A three-helix minibinder against an ABC transporter ATPase

The starting design was a 69-residue minibinder that rested its first and third helices against an ABC transporter ATPase from a Flavobacteriales bacterium. All structures and binding outcomes described here were computed, and none was measured in an experiment.

Target sequence: MLVDFNTISDESRLWVYGSESNLTNDQQAVISSKISEYLKTWDYHKNPLTASLIIKEDRFIIIALDDSEFGVGGCSIDSLQRIIQELEQELSISLLNRLNIFFRIDNMIRCVSTLKLSEHANNETLFYDLTIQKKNELSNWLKPIEEGWCANFIQ

Starting binder sequence: SMEELKKKVKRLKHFLEHMEEFAGPDLKSEVRSLIREVEEAAKETDEKVFAEKAKKLYDRAEELYDKQR

The predicted pose of the binder on its target:
């Protein structure tokens, strides 16, 4: 069952994908439609799962699952990965490059590899932590590099 | 300086270790080989030789990054 993102449980499991480039309104519509259609089919032994989707900052696709009663199976997670890959191909965008970091400079979002991070950012630069696992972590997902998983690539 | 070169090589190793986590079987083998070369280069005591090795290793790391994109 697809629900509004504000209404899904704060304990919901998250998947976060970041686009290397800004997403146009047309691209966001295609992404939302394709993922929403897939999420409506999510079930566990014919029990519909409660899920949600939001796109933030014209960059980040966030999928939430309320797994309080039923979990999602490994096949459904693999199918989500495939849907994201299909979107990458259809739209010619990058959503799955885990070697990239998203950070804010001058009210803009930049995306660079962890190899080049020290050339563009410092310990105090705010970055988007795409590794968060639950909806309740979203309120603090933008944090200084020194407080996140990527600190080692600066120091 | 020698201290700055050591920091750059340490960051390079962190990057390659991160890439290894997500690499498919063939790329993973290439990344592991490069990590070993970085570890050997880190033993270098001549600053000029170390700088030359570091530059080549960075270039190869960028090539691997481009392959996985």
């Amino acid at each position: 069952m697809l629900v509004d993102f504000n209404t899904i449980s704060d304990e919901s499991r998250l998947w976060v994908y970041g686009s290397e480039s800004n997403l146009t309104n047309d691209q966001q519509a295609v992404i939302s439609s394709k993922i929403s259609e897939y999420l409506k089919t999510w079930d566990y032994h014919k029990n519909p799962l409660t899920a949600s989707l939001i796109i933030k900052e014209d960059r980040f696709i966030i999928i939430a699952l309320d797994d309080s009663e039923f979990g999602v199976g490994g096949c459904s997670i693999d199918s989500l990965q495939r849907i994201i890959q299909e979107l990458e191909q259809e739209l010619s965008i990058s959503l799955l490059n885990r070697l990239n970091i998203f950070f804010r400079i001058d009210n803009m979002i930049r995306c660079v590899s962890t190899l080049k991070l020290s050339e563009h950012a410092n310990n105090e630069t705010l970055f988007y932590d795409l590794t968060i696992q639950k909806k309740n972590e979203l309120s603090n997902w933008l944090k200084p590099i020194e407080e996140g998983w990527c600190a080692n690539f600066i120091q | 300086s020698m201290e700055e070169l050591k920091k750059k090589v340490k960051r390079l190793k962190h990057f390659l270790e991160h890439m290894e986590e997500f690499a498919g079987p063939d790329l993973k083998s290439e990344v592991r080989s490069l990590i070993r070369e970085v570890e050997e280069a880190a033993k270098e005591t001549d600053e000029k030789v170390f700088a030359e090795k570091a530059k080549k290793l960075y270039d190869r790391a960028e090539e691997l990054y481009d392959k996985q994109r």

On binder helix 1, Arg11 lay against target Ser118, Phe153 and Ile154 and hydrogen-bonded to the backbone of Ile154 and Gln155, at the end of the target chain. Binder His14, Phe15, His18, Met19 and Phe22 covered a largely hydrophobic surface around target Leu99, Leu115, Trp149 and Phe153. On helix 3, binder Tyr58 touched target Leu115, and binder Tyr65 hydrogen-bonded to target Asn97 and Asn100. Binder Glu62 and Arg69 formed salt bridges with target Lys116 and Glu20, respectively.

All substitutions were in the binder. Each variant was built on, and compared with, the best design up to that point, called the parent.

1. R11H+F15H+E62Q was predicted to bind much more weakly than the starting design. No reliable complex emerged, so only the former contacts could be examined. Histidine is too short to match the reach of Arg11 toward the target's terminal backbone, and it is more polar than Phe15, which had covered target Leu99, Thr114 and Leu115. Glutamine also removed the charge that paired with target Lys116. Any of these changes could have contributed.

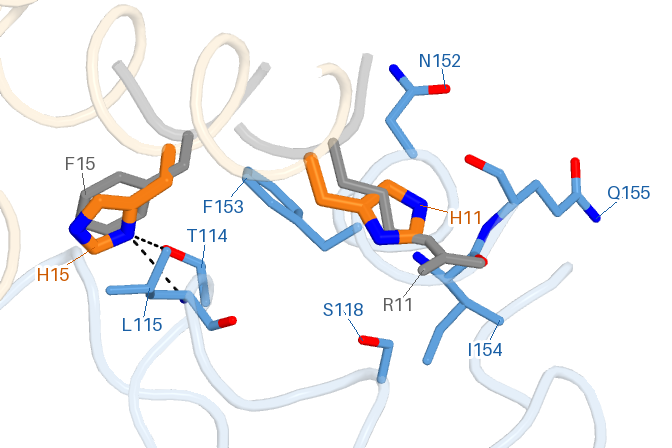
R11H and F15H near target Leu115, Ser118 and Phe153, with old side chains in gray, new ones in orange and target residues in blue. Here and below, any dashes link polar atoms that lie close in one sampled model; the text follows the consensus of the predictions, so the two can differ.

2. R11T+H18G also gave far weaker predicted binding, without a dependable placement. Threonine probably could not span the distance to target Ile154 and Gln155. Glycine removed the ring that had touched target Leu99, Trp149 and Phe153, and it tends to destabilize helices.

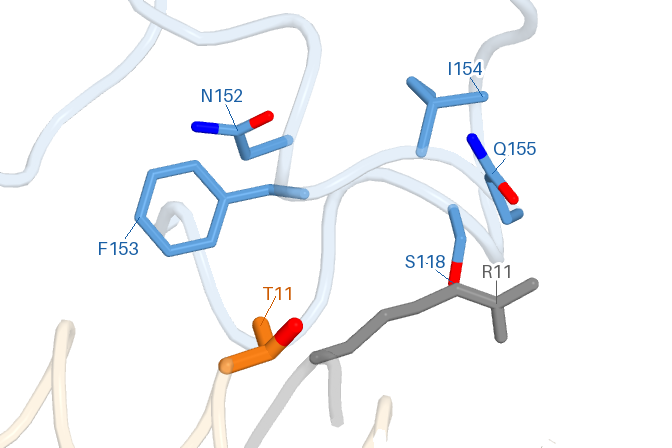
R11T beside target Ser118, Phe153, Ile154 and Gln155.

3. K7R+H18L+M19A was predicted to bind more tightly and became the parent. Leu18 kept the histidine's contacts with target Leu99, Trp149 and Phe153 and added Thr114, suggesting that a nonpolar side chain suited this hydrophobic patch. Ala19 still reached target Leu99, while Arg7 grazed Gln155 where lysine had made no stable contact. Binder Arg11 exchanged its hydrogen bond to the Ile154 backbone for one to Ser118, and binder Gln68 lost its bond to Asn97. Leu18 was a plausible source of the gain, but it was not tested alone.

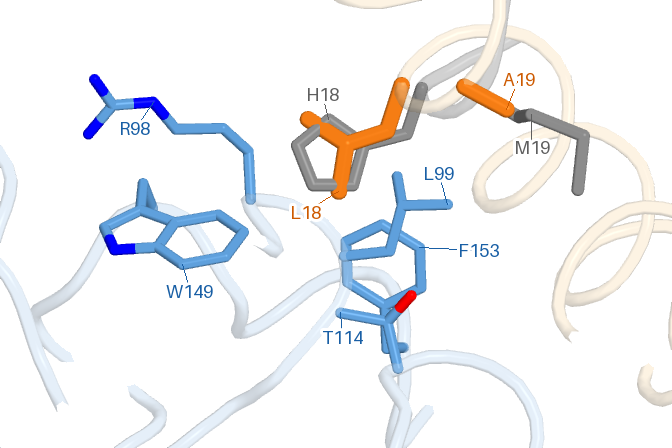
H18L and M19A among target Leu99, Thr114, Trp149 and Phe153.

4. For R11E+E62Q+R69E, predicted binding was much weaker and the binder's position was unresolved. Glutamate cannot donate the hydrogen bonds that Arg11 had made to target Ser118 and Gln155. At position 69, it put a negative charge where arginine had paired with target Glu20, probably turning attraction into repulsion. Glu62 had only brushed target Leu115 and Lys116 in this parent.

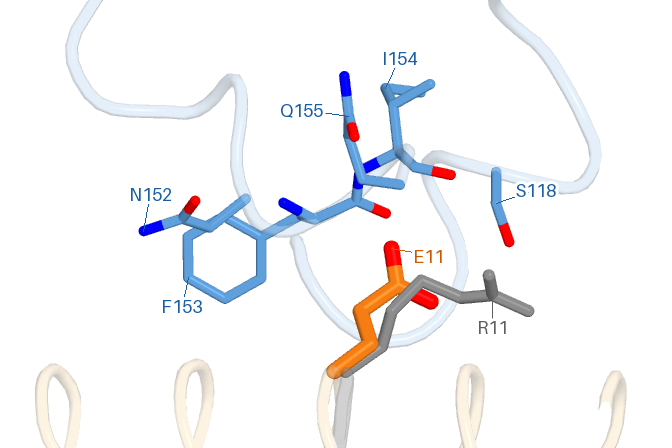
R11E near target Ser118, Phe153 and Gln155, with the variant overlaid on the parent's pose.

5. F15H+E62D+Y65M was predicted to bind far more weakly, and no trustworthy arrangement was found. Methionine lacks the hydroxyl with which Tyr65 could bond to target Asn97 and Asn100, as well as the ring that lay against Leu99 and Ser113. His15 again made a hydrophobic contact more polar, and aspartate shortened the acid near target Lys116.

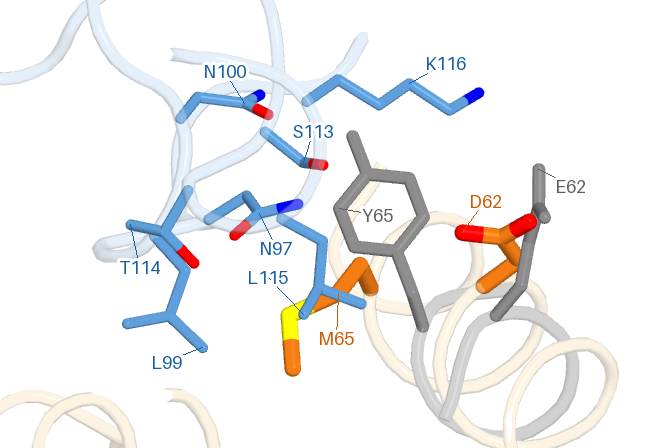
Y65M and E62D near target Asn97, Asn100, Ser113 and Lys116.

6. R11E+Y58P sharply weakened predicted binding and left the complex uncertain. Besides reversing the charge facing the target's chain end, it replaced a tyrosine that touched target Leu115 with proline. Proline lacks a backbone amide hydrogen and may have distorted helix 3.

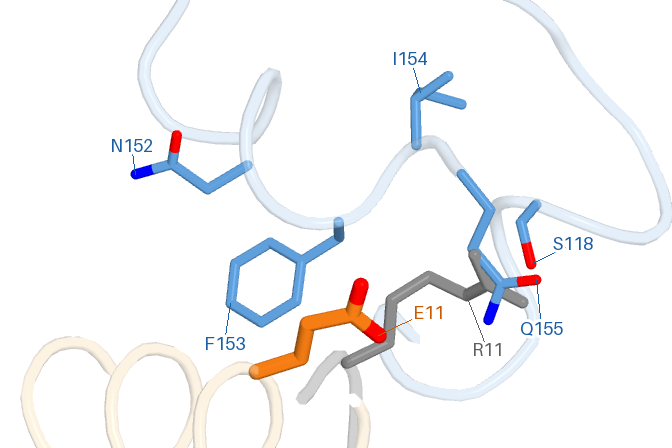
R11E beside target Ser118, Phe153, Ile154 and Gln155.

7. L12V+F15H+A61P was likewise predicted to bind much more weakly, with no credible docking. Binder Leu12 and Ala61 had made only glancing contact with target Leu115, so valine and proline may have mattered more to the binder's own fold. The loss of the Phe15 ring from target Leu99, Thr114 and Leu115 offered another explanation.

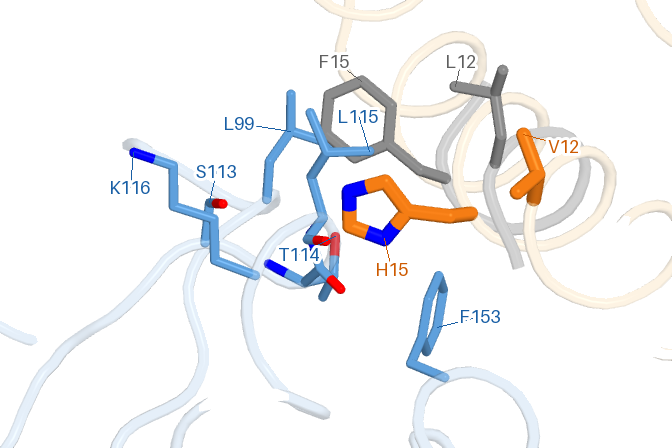
F15H and L12V near target Leu99, Thr114 and Leu115, with the variant superimposed on the parent's pose.

8. H14D+Y58Q+Q68L was predicted to bind more weakly, although it still formed a defined complex. Asp14 retained target Phe153 but lost Asn152, leaving a charge beside an aromatic ring. Gln58 kept contact with target Leu115, Leu68 settled against Leu99, and binder Ala61 and Glu62 engaged Leu115 more fully. However, binder Phe15 and Leu18 both lost target Thr114, and Leu18 also lost Trp149. The gains along helix 3 apparently did not offset the looser fit of helix 1.

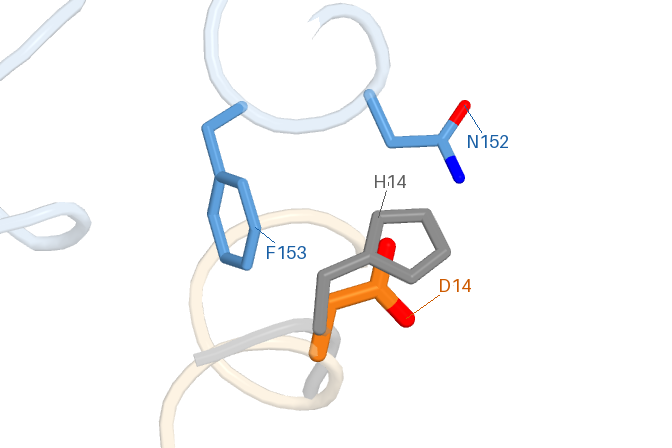
H14D next to target Asn152 and Phe153.

9. With F15L+A61D+E62D, predicted binding fell steeply and no convincing pose remained. Leucine preserved the hydrophobic character of position 15 but may have been too small to span target Leu99, Thr114 and Leu115. Asp61 brought a charge close to Leu115, and adjacent aspartates at 61 and 62 would be expected to weaken the helix.

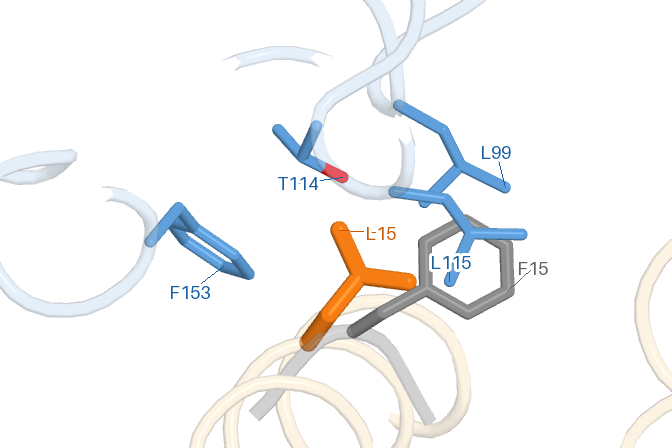
F15L near target Leu99, Thr114 and Leu115, with the variant placed in the parent's pose.

10. F15W+E62L+Y65H was predicted to bind much more weakly and could not be placed with confidence. Tryptophan may have been too bulky for the space Phe15 had filled. Leu62 removed the acid near target Lys116, and His65 probably fell short of target Asn97 and Asn100.

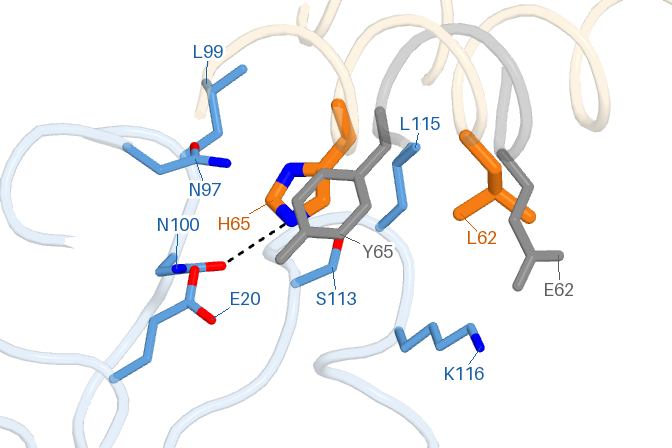
Y65H and E62L near target Asn97, Asn100, Leu115 and Lys116.

11. L18F+E62Q was predicted to bind far more weakly, despite a largely preserved interface. Phe18 touched the same target residues as leucine had: Leu99, Thr114, Trp149 and Phe153. Gln62 gained a hydrogen bond to target Lys116 and binder Ala61 closed on Leu115, while binder Tyr65 lost its bond to Asn97. Crowding by the ring or loss of the negative charge may have mattered, but the contacts did not explain so large a decline.

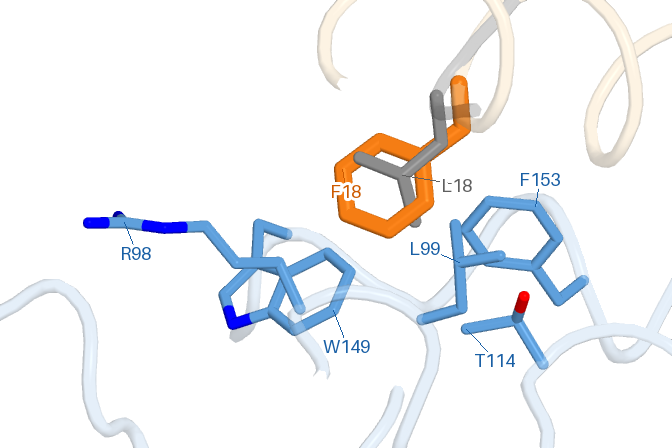
L18F among target Leu99, Thr114, Trp149 and Phe153.

12. Much weaker binding was predicted for L18T+F22S+R69F. Thr18 touched target Arg98 and Leu99 but no longer reached Thr114, Trp149 or Phe153. Ser22 lost the ring's contact with Arg98, and Phe69 traded the Glu20 salt bridge for contact with Leu99. Binder Arg11 also shifted from target Ser118 and Ile154 toward Asn152. The smaller, polar side chains appeared to leave helix 1 less well seated.

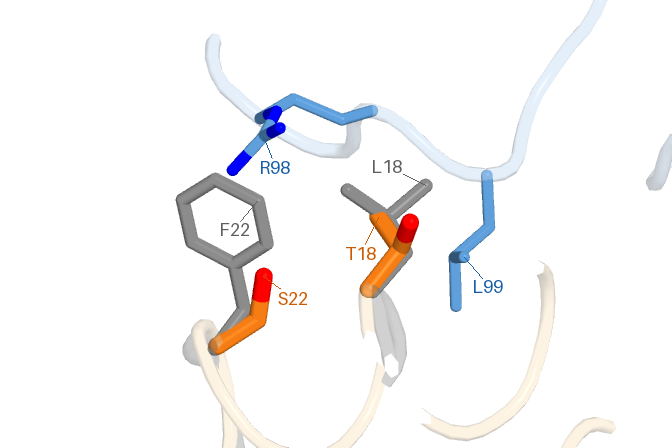
L18T and F22S beside target Arg98 and Leu99, with the parent overlaid on the variant's pose.

13. R11T+L12N+Y65T was predicted to bind much more weakly, and the binder found no reliable position. Short threonines replaced the long hydrogen-bonding side chains on both contact helices, probably putting target Ser118, Gln155, Asn97 and Asn100 out of reach. Asn12 also introduced a polar group at the edge of target Leu115.

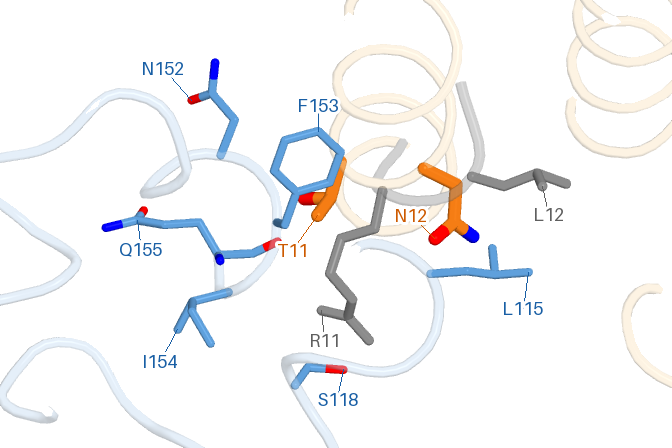
R11T and L12N near target Leu115, Ser118 and Gln155, with the variant superimposed on the parent's pose.

14. F15E+L18W+Y65F produced a large drop in predicted binding and no well-defined complex. Glu15 introduced a charge where the parent met target Leu99 and Leu115, and Trp18 may have overfilled the space beside Trp149 and Phe153. Phe65 kept the ring but lacked the hydroxyl for bonding to target Asn97 and Asn100.

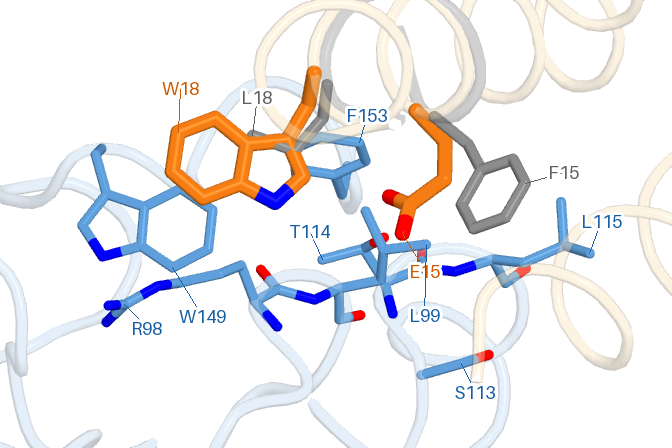
L18W and F15E near target Leu99, Leu115, Trp149 and Phe153, with the variant placed in the parent's pose.

15. G24P+S29G+D66E was predicted to bind more tightly and was carried forward as the parent. None of these positions, in a loop, helix 2 and helix 3 respectively, made lasting contact with the target before or after. The one gain was firmer contact between binder Ala61 and target Leu115. Proline may have stiffened the loop, and glutamate favors helices more than aspartate does, but glycine usually does the opposite. The contacts left the improvement largely unexplained.

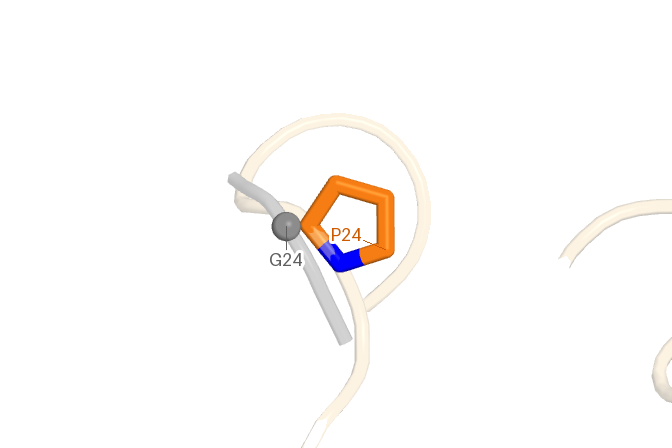
G24P, with no target residue near enough to be shown.

16. R7T+F15L+Y65F was predicted to bind far more weakly than the new parent, with its placement uncertain. Arg7 had only skimmed target Gln155. The likelier causes were the smaller side chain facing target Leu99, Thr114 and Leu115 and the missing hydroxyl near Asn97 and Asn100, although these could not be separated.

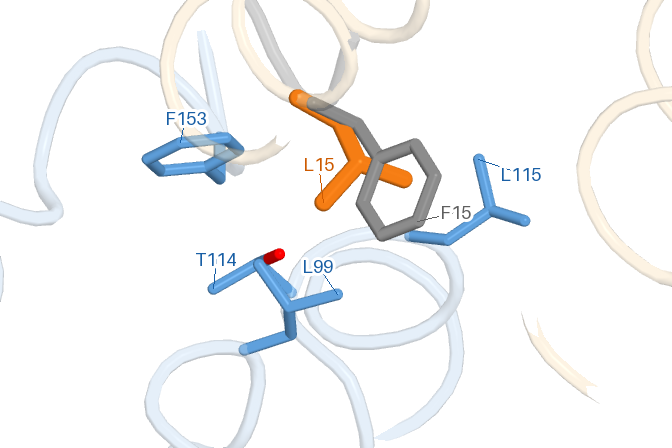
F15L near target Leu99, Leu115 and Phe153, with the variant overlaid on the parent's pose.

17. L12I+H14L was predicted to bind much more tightly and became the parent. Ile12 grazed target Leu115 as leucine had, and Leu14 kept the histidine's contacts with Asn152 and Phe153. On helix 3, binder Tyr58 gained a hydrogen bond to target Glu119, and binder Glu62 lay more closely against Lys116. A nonpolar partner may have suited Phe153, consistent with the weaker predicted binding of the Asp14 variant, though neither substitution here was isolated.

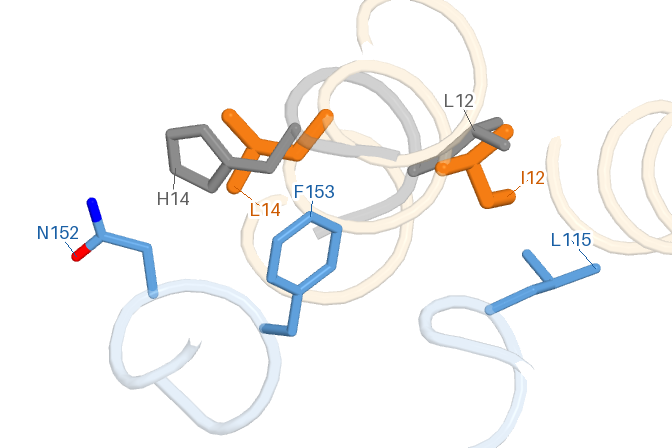
H14L and L12I beside target Leu115, Asn152 and Phe153.

18. R7K+A19M+F22V left predicted binding essentially unchanged, and the parent was retained. Lys7 touched target Gln155 more lightly than arginine had, and Met19 contacted Leu99 as alanine had. Val22 kept target Arg98 and added Leu99, while binder Leu18 lost Thr114. These positions appeared to tolerate changes in size, or else small gains and losses cancelled.

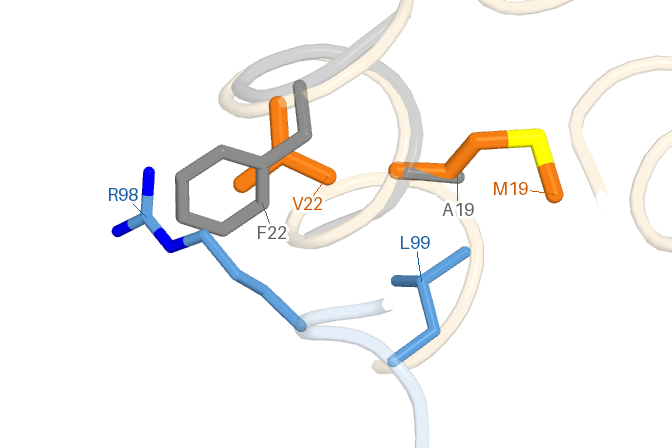
F22V and A19M beside target Arg98 and Leu99.

The best design overall was variant 17, which carried K7R+L12I+H14L+H18L+M19A+G24P+S29G+D66E. It was predicted to bind much more tightly than the starting design, through a confidently modelled interface.

Final binder sequence: SMEELKRKVKRIKLFLELAEEFAPPDLKGEVRSLIREVEEAAKETDEKVFAEKAKKLYDRAEELYEKQR

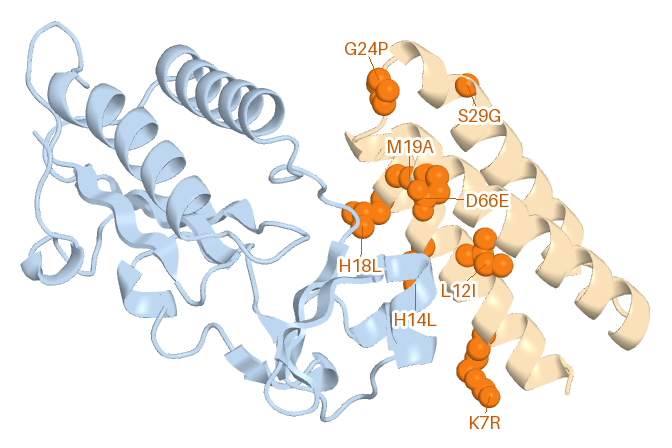
The final complex, with the target in pale blue, the binder in pale orange and side chains that differ from the start as orange spheres.

The predictions favored a hydrophobic center on helix 1, with binder Phe15 over target Leu99, Thr114 and Leu115, Leu18 against Leu99, Trp149 and Phe153, and Leu14 beside Phe153. Around it, they favored long hydrogen-bonding side chains: binder Arg11 for target Ser118 and the Gln155 backbone, Tyr65 for Asn97 and Asn100, and Tyr58 for Glu119. Binder Glu62 and Arg69 supplied the opposite charges for target Lys116 and Glu20. Positions 7, 19 and 22 appeared more permissive, with position 22 remaining nonpolar in all the best designs.

The predictions argued most consistently against replacing Arg11 or Phe15, since every such variant lost its defined pose. Tyr65 also seemed worth keeping, although it was only ever changed alongside one of those two. Other features of disfavored variants were charged or polar residues in the hydrophobic center, side chains much larger or smaller than leucine at position 18, loss of the charge pairs, and proline within helix 3. Because substitutions were always made in combination, each of these preferences remained an inference.